Designing an antibody Fv against a Lactobacillaceae type VII secretion effector

The target, a TIGR04197 family effector or possibly one domain of it: MLKTTKSISLSGQSIVNGTQVANFSANINSDNGSSNINSNIMNQTLYDANKAEVRKDLADFNTAVYEVEDQLDAESAAETPAE

The starting heavy-chain and light-chain variable domains: VH: EVQLQESGPSLVKPSQTLSLTCSVTGDSVTNQQRSWIRKFPGNKLEYMGYIDQLEATLYHPSLKSRISITRDTSKNQYYLQLNSVTTEDTATYYCARGNLEYWGQGTSVTVSS VL: DIVLTQSPATLSVTPGDSVSLSCRASQSVRRRLHWYQQKSHESPRLLIKYISTLDSGIPSRFSGSGSGTDFTLSINSVETEDFGMYFCQQNRSPLYTFGGGTKLEIK

Predicted complex (target, then binder):
Amino acid sequence: MLKTTKSISLSGQSIVNGTQVANFSANINSDNGSSNINSNIMNQTLYDANKAEVRKDLADFNTAVYEVEDQLDAESAAETPAE
Amino acid sequence: EVQLQESGPSLVKPSQTLSLTCSVTGDSVTNQQRSWIRKFPGNKLEYMGYIDQLEATLYHPSLKSRISITRDTSKNQYYLQLNSVTTEDTATYYCARGNLEYWGQGTSVTVSS
Amino acid sequence: DIVLTQSPATLSVTPGDSVSLSCRASQSVRRRLHWYQQKSHESPRLLIKYISTLDSGIPSRFSGSGSGTDFTLSINSVETEDFGMYFCQQNRSPLYTFGGGTKLEIK
């Protein structure tokens, strides 16, 4: 019987006024869940001036990770063989 | 090797501020979400809150008016401040990282006159 | 807030017994339910993540199962080193919560 595992590499960017300010990434695995989120500030000056927006973007990235997890979980349930 | 170590006073008087430090080695304090958790007498755990990679915080609603979690990147430390303590704040306090996969050894705090 | 209710509060067993500990969530936590062990004078230790995945170094006598709101931690053939507190924990909601714990003690 074939058993499959899916992994998704999810990336995100916080963009302020057309400039990338931060990067986010996570790996999501259908068997054992999500990694911790990596985040890197790419433009410190713009981050310092726009903390609220960039922090909201990280929170939204967390939500996006959960949505991908839920999709993978739903796909695994649908792929479970009938008796 | 990632290690977390709590430090601070073991005895605090009621109405004072409890201040604790978590010293981080083996990684950067900014690379993951950093949490404070406490265990009351009777073995009940309470998640107190976190500071994330961008210094955004989330606090337990019952503590929101009294708690502050901050960090100092140059010292690779993060901190708990709990104002106006009462005897009900007597607990063992833990720092933890990320999805709570790493914990410090804990520090016991008694709030007593 | 998501309330996690663990039962029983205390479980008295003899080494060699097999046991199951229950955790029930007040609303679905999907797969974001984890189990921790805390022995006397030690910090909590992650045992099982995402319902059923053993953390590195955890003996195979531990297993987890369940879905959504009802979860079980099982220990096949309890060893003397297994006595202590067991907590379930959810990180589906931003305010993470712990169950009230189950004390596993020697009969």

Numbering is sequential along each chain and follows no antibody scheme. The site on the target has three parts. A largely hydrophobic patch joins strand residues F24 and I41 to helical residues Y47, V54, R55 and L58, and faces CDR-H2. A loop stretch from D31 to I37 meets both antibody chains. A helical surface bearing Y66, E69, D70 and D73 faces the light chain.

Every structure and binding outcome here comes from computational prediction, not measurement. Each trial modifies the best design so far, called the baseline.

1. Carrying heavy-chain E55Q and light-chain R32I, the binder forms a predicted interaction far weaker than the baseline's. Light-chain R32 hydrogen-bonds to and packs against target Y66 and makes a salt bridge with target E69, whereas heavy-chain E55 only grazes target R55. The variant cannot be placed reliably, so its contacts are unknown. Isoleucine offers neither charge nor side-chain hydrogen bonding, making R32I the likelier cause.

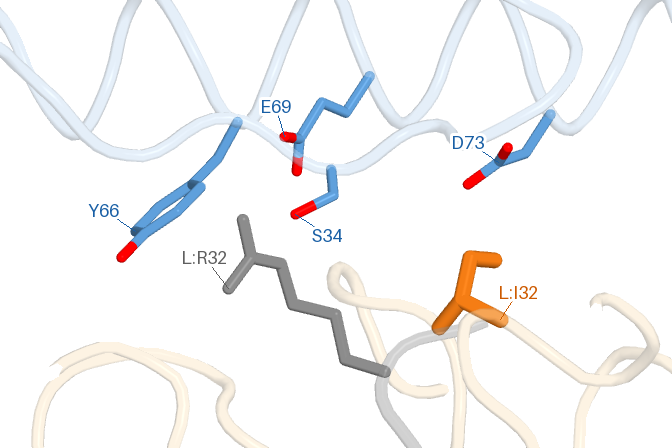
Light-chain R32I beside target Y66, E69 and D73, with the old side chain gray, the new one orange and target residues blue. In every panel, a dashed line is a polar contact in that particular model; a bond that most other predictions lack is treated as absent in the text.

2. The light-chain N91S and R92Y variant is predicted to perform far worse than the baseline. The backbone of light-chain N91 hydrogen-bonds to target Y66, and light-chain R92 pairs with target D70. Neither replacement keeps a steady contact, which suggests that CDR-L3 loses its hold on the helix.

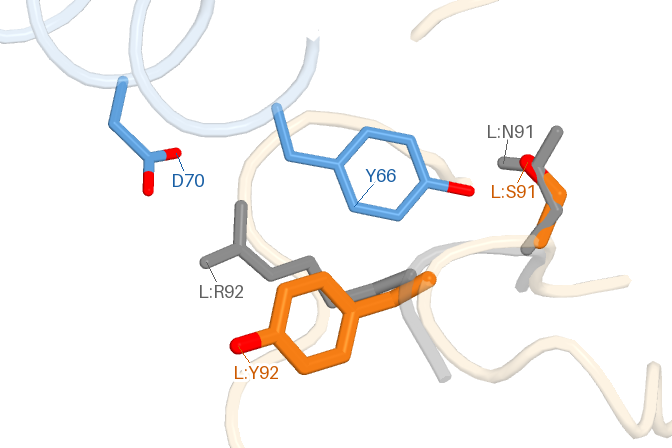
Light-chain N91S and R92Y beside target Y66 and D70.

3. With heavy-chain A56Q and R97H and light-chain R32V, the binder is expected to bind much less tightly. In the baseline, heavy-chain A56 rests against target R55 and heavy-chain R97 brushes target N36. No dependable model of the new complex emerges. As in trial 1, an aliphatic residue replaces the arginine serving target Y66 and E69, pointing to that arginine's importance without isolating it.

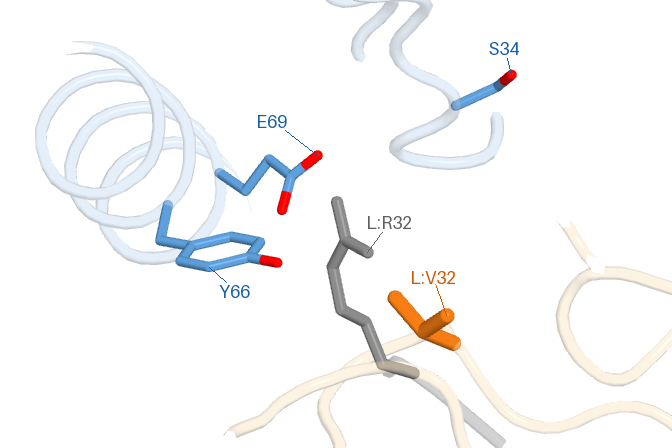
Light-chain R32V beside target S34, Y66 and E69.

4. Carrying heavy-chain D52E and light-chain R92Y, the binder forms a weaker modelled interaction than the baseline does. Heavy-chain position 52 stays at the margin of the interface. Light-chain Y92 packs against target Y66 and hydrogen-bonds to it through the backbone, while heavy-chain Q32 gains a hydrogen bond to target N38. These additions may not compensate for the lost salt bridge to target D70.

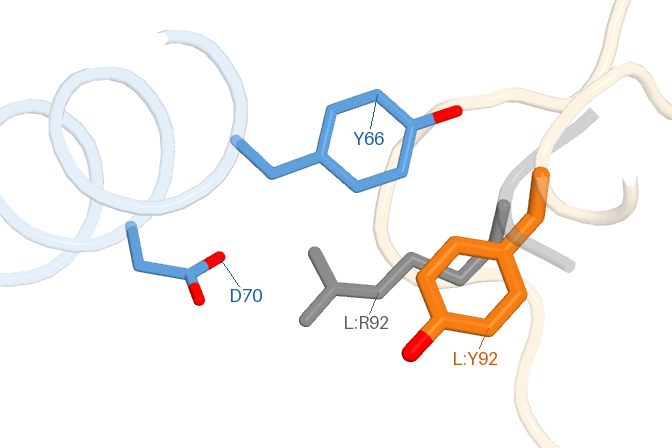
Light-chain R92Y beside target Y66 and D70.

5. The heavy-chain A56G and light-chain R92K variant is computed to perform worse than the baseline. Glycine gives up most of the contact with target R55, and lysine, although positive, does not keep the salt bridge to target D70. Contacts also shift elsewhere. Target Y66 gains hydrogen bonds and light-chain Y50 trades target N32 for D73, while heavy-chain L54 stops packing against target Y47 and heavy-chain N99 loses its backbone bond to target N36. With so much rearranged, no single cause stands out.

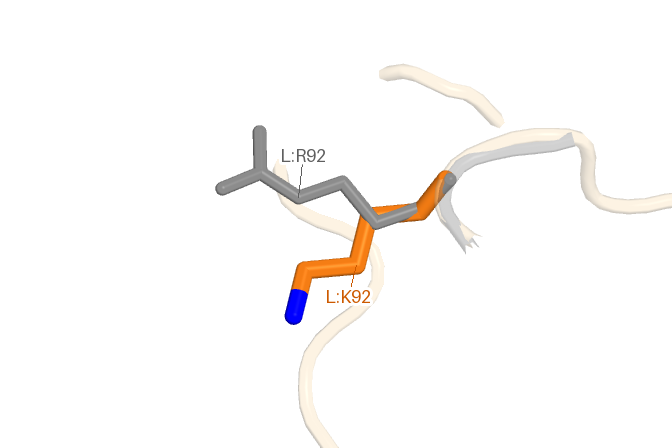
Light-chain R92K, with the old binder laid onto the new pose and no target residue near enough to draw.

6. With heavy-chain L54M, A56P and G98M, the binder is expected to bind much less tightly. Heavy-chain L54 nestles among target F24, I41, Y47, V54, R55 and L58, and its backbone hydrogen-bonds to that Y47 and R55. The variant has no trustworthy placement. Methionine may fit the patch poorly, proline may distort CDR-H2, or the bulk replacing heavy-chain G98 may crowd the region near target N36.

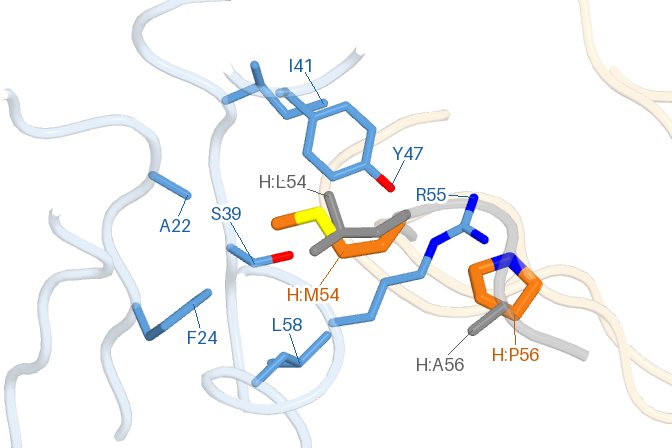
Heavy-chain L54M and A56P among target F24, I41, Y47, R55 and L58.

7. Carrying light-chain R31K and Y50A, the binder forms a far weaker predicted interaction than the baseline does. Lysine packs against target D73 as arginine does. Light-chain Y50 lies against target N32 and G33 and hydrogen-bonds to the backbone of target S34, but alanine reaches only G33. Reduced coverage of this loop plausibly contributes to the drop.

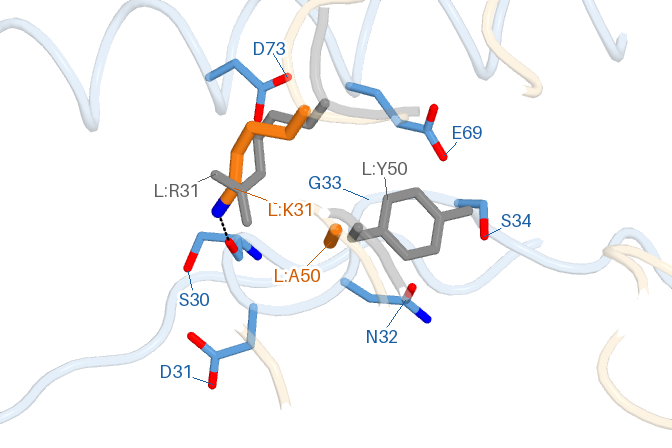
Light-chain Y50A and R31K beside target N32, G33, S34 and D73.

8. The variant with heavy-chain A56R and G98L and light-chain Y50F is predicted to perform worse than the baseline. Phenylalanine preserves the loop packing but lacks a hydroxyl, and the bond to target S34 disappears. Heavy-chain R56 still lies against target R55, bringing like charges close. Heavy-chain L98 finds no lasting partner, and its neighbour N99 loses a backbone bond to target N36. Any of these could matter.

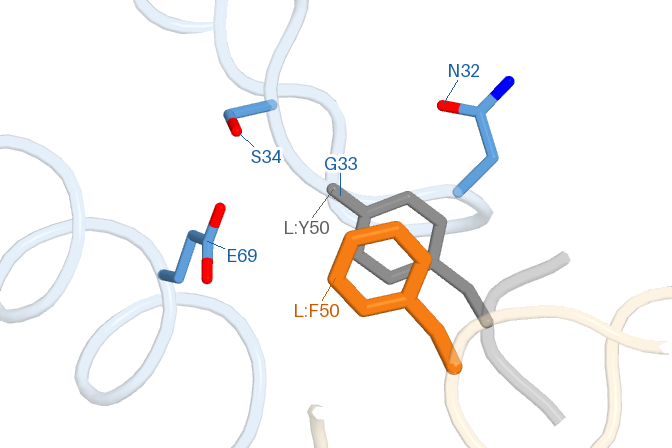
Light-chain Y50F beside target N32, G33, S34 and E69.

9. With heavy-chain A56G and light-chain Y50V, the binder is expected to bind less tightly. Valine keeps contact with target N32 but loses G33 and S34. As in trial 5, glycine scarcely reaches target R55, and heavy-chain L54 no longer packs against target Y47. The repetition suggests that alanine's methyl group helps seat CDR-H2.

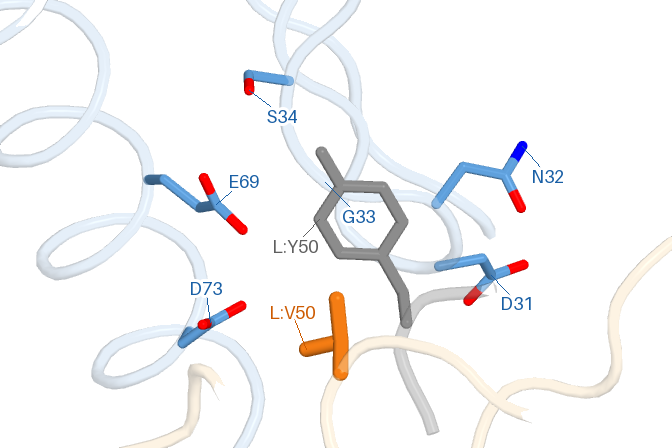
Light-chain Y50V beside target N32, G33 and S34.

10. Carrying heavy-chain E55Y and N99D, the binder forms a weaker computed interaction than the baseline does. Tyrosine, like glutamate, only skims target R55. Aspartate loses asparagine's backbone and side-chain hydrogen bonds to target N36, and heavy-chain Q32 also lets go of that residue. Replacing a hydrogen-bond donor with a carboxylate may unsettle this network, at a cost not offset by new packing of light-chain Y50 against target S34.

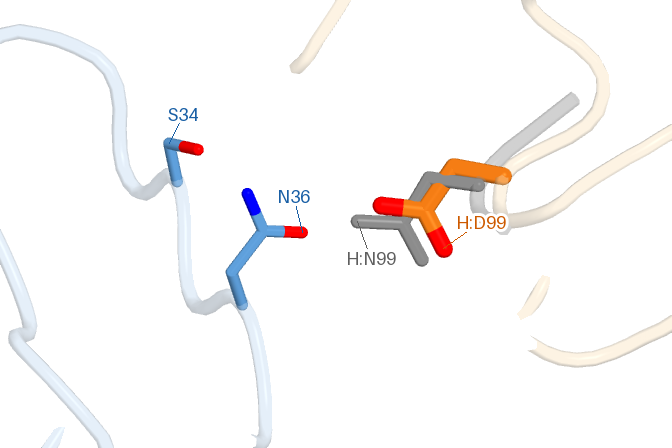
Heavy-chain N99D beside target S34 and N36.

11. The light-chain R30Y, R31K and Y50L variant is predicted to perform far worse than the baseline, which is still the starting design. The new tyrosine packs against target D70, lysine adds a salt bridge to target D73, and leucine covers target N32 and G33 without bonding to S34. These contacts do not explain so large a drop. R31K also appears in trial 7, so it too is suspect.

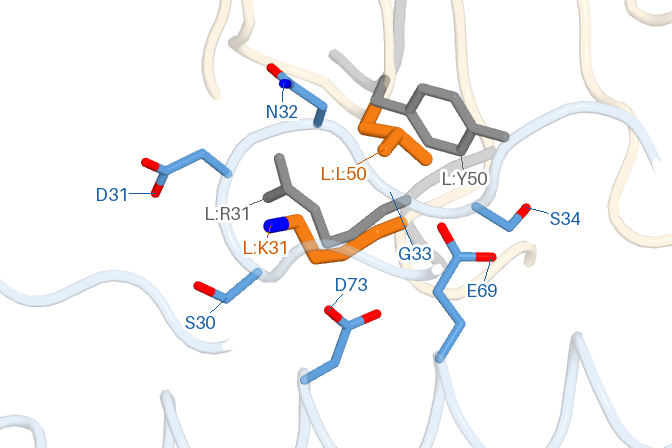
Light-chain Y50L and R31K beside target N32, G33, S34 and D73.

12. With heavy-chain Q32H and light-chain Y50R, the binder is expected to bind more tightly, and both substitutions enter the baseline. Histidine keeps the packing against target N36, with a hydrogen bond now made through its backbone. Arginine exchanges tyrosine's loop contacts for packing against target E69 and D73 and a salt bridge to the latter. Elsewhere, heavy-chain N99 trades its backbone bond to target N36 for a bond to Y66, light-chain R31 reaches target D70, and light-chain N91 and R92 lose their bonds to the helix. A better charge match with the acidic surface is a reasonable explanation, although the histidine may contribute too.

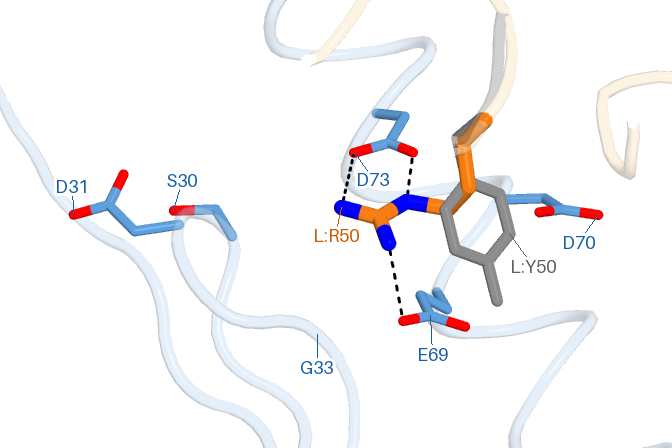
Light-chain Y50R beside target E69, D70 and D73, with the old binder laid onto the new pose.

13. Carrying heavy-chain E55Q and light-chain R50S, the binder forms a predicted interaction far weaker than the new baseline's. Serine still touches target D73, but a hydrogen bond replaces the salt bridge, and light-chain R31 loses target D70. Heavy-chain position 55 remains peripheral, while its neighbour L54 gains packing against target F24. The missing positive charge is a likely cause, though E55Q has now accompanied two large losses and cannot be cleared.

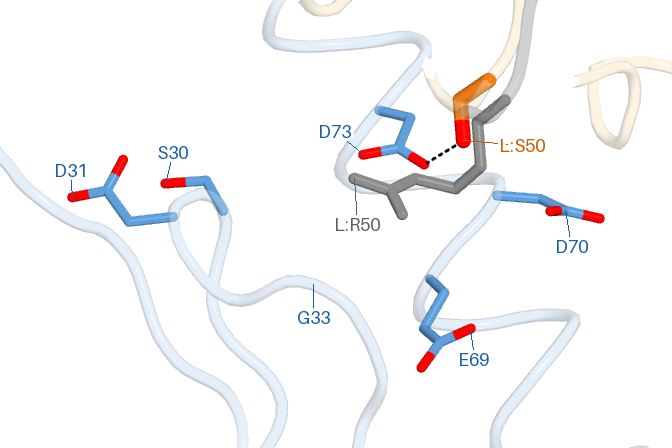
Light-chain R50S beside target E69, D70 and D73.

14. The variant with heavy-chain N31S and light-chain D55E and N91Y is predicted to perform better than the baseline, and all three substitutions carry forward. Heavy-chain N31 packs against and hydrogen-bonds to target N36, whereas serine holds it through a backbone bond. Light-chain Y91 turns a glancing contact with target Y66 into packing, as suits two aromatic residues. Light-chain position 55 has no steady target contact before or after. Light-chain R30 gains a salt bridge to target D70 and heavy-chain L54 gains packing against target F24, while light-chain R50 packs less against target D73. The new helix contacts may explain the gain, but no substitution can take sole credit.

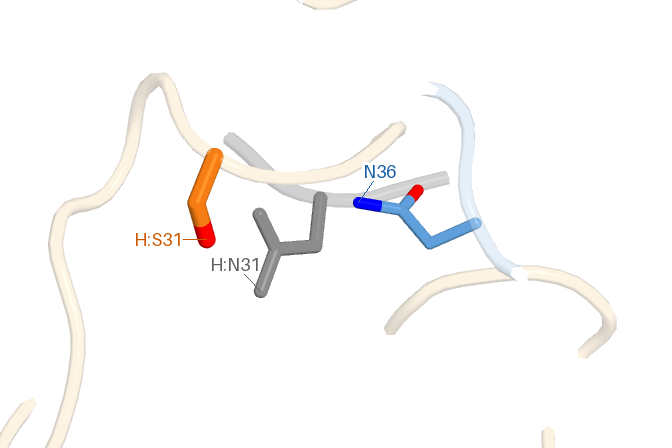
Heavy-chain N31S beside target N36.

15. With heavy-chain H32Q and light-chain R50Y, the binder is expected to bind less tightly, so the baseline stands. Glutamine packs against target N36 without histidine's hydrogen bond, and heavy-chain S31 loses its bond there too. Tyrosine covers target D31, N32 and G33 and hydrogen-bonds to E69, but gives up arginine's salt bridges to target E69 and D73. A new salt bridge from light-chain R31 to target D73 and a backbone bond from light-chain Y91 to target Y66 apparently fall short. This reversal of trial 12 supports that pair of substitutions, again without separating them.

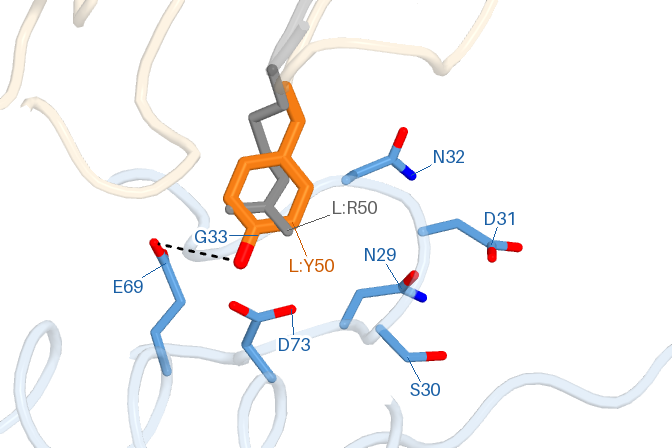
Light-chain R50Y beside target D31, N32, G33, E69 and D73.

The best design comes from trial 14 and carries heavy-chain N31S and Q32H with light-chain Y50R, D55E and N91Y. It is predicted to bind far better than the starting design, and its interface is modelled with confidence.

Its sequences: VH: EVQLQESGPSLVKPSQTLSLTCSVTGDSVTSHQRSWIRKFPGNKLEYMGYIDQLEATLYHPSLKSRISITRDTSKNQYYLQLNSVTTEDTATYYCARGNLEYWGQGTSVTVSS VL: DIVLTQSPATLSVTPGDSVSLSCRASQSVRRRLHWYQQKSHESPRLLIKRISTLESGIPSRFSGSGSGTDFTLSINSVETEDFGMYFCQQYRSPLYTFGGGTKLEIK

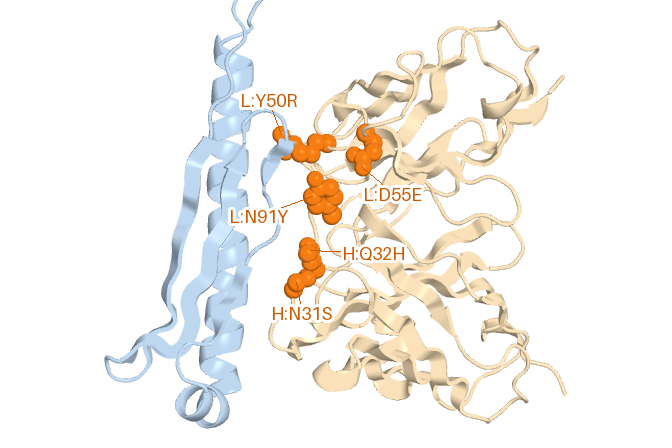
The whole final complex, with the target pale blue, the binder pale orange and side chains that differ from the start as orange spheres.

The predictions favor a binder that engages all three parts of the site, although every trial combines substitutions, so preferences at single positions remain inferences. Along the acidic helix, they favor light-chain arginines: R30 pairs with target D70, R31 packs against target D73, R32 pairs with target E69 and D70, and R50 pairs with target E69 and D73 while covering the nearby loop. An aromatic ring at light-chain position 91 suits target Y66.

At the hydrophobic patch, they favor keeping heavy-chain L54, with a small alanine at position 56 against target R55. At the loop, they favor hydrogen-bonding partners: heavy-chain S31 and H32 for target N36, and the unvaried heavy-chain Q53 for the backbone of target I37.

The predictions argue against aliphatic residues at light-chain position 32, uncharged residues at light-chain position 50, and treating lysine as interchangeable with arginine. In the heavy chain, they give reason to avoid disturbing positions 54 to 56, adding bulk at 98, or placing an acid at 99.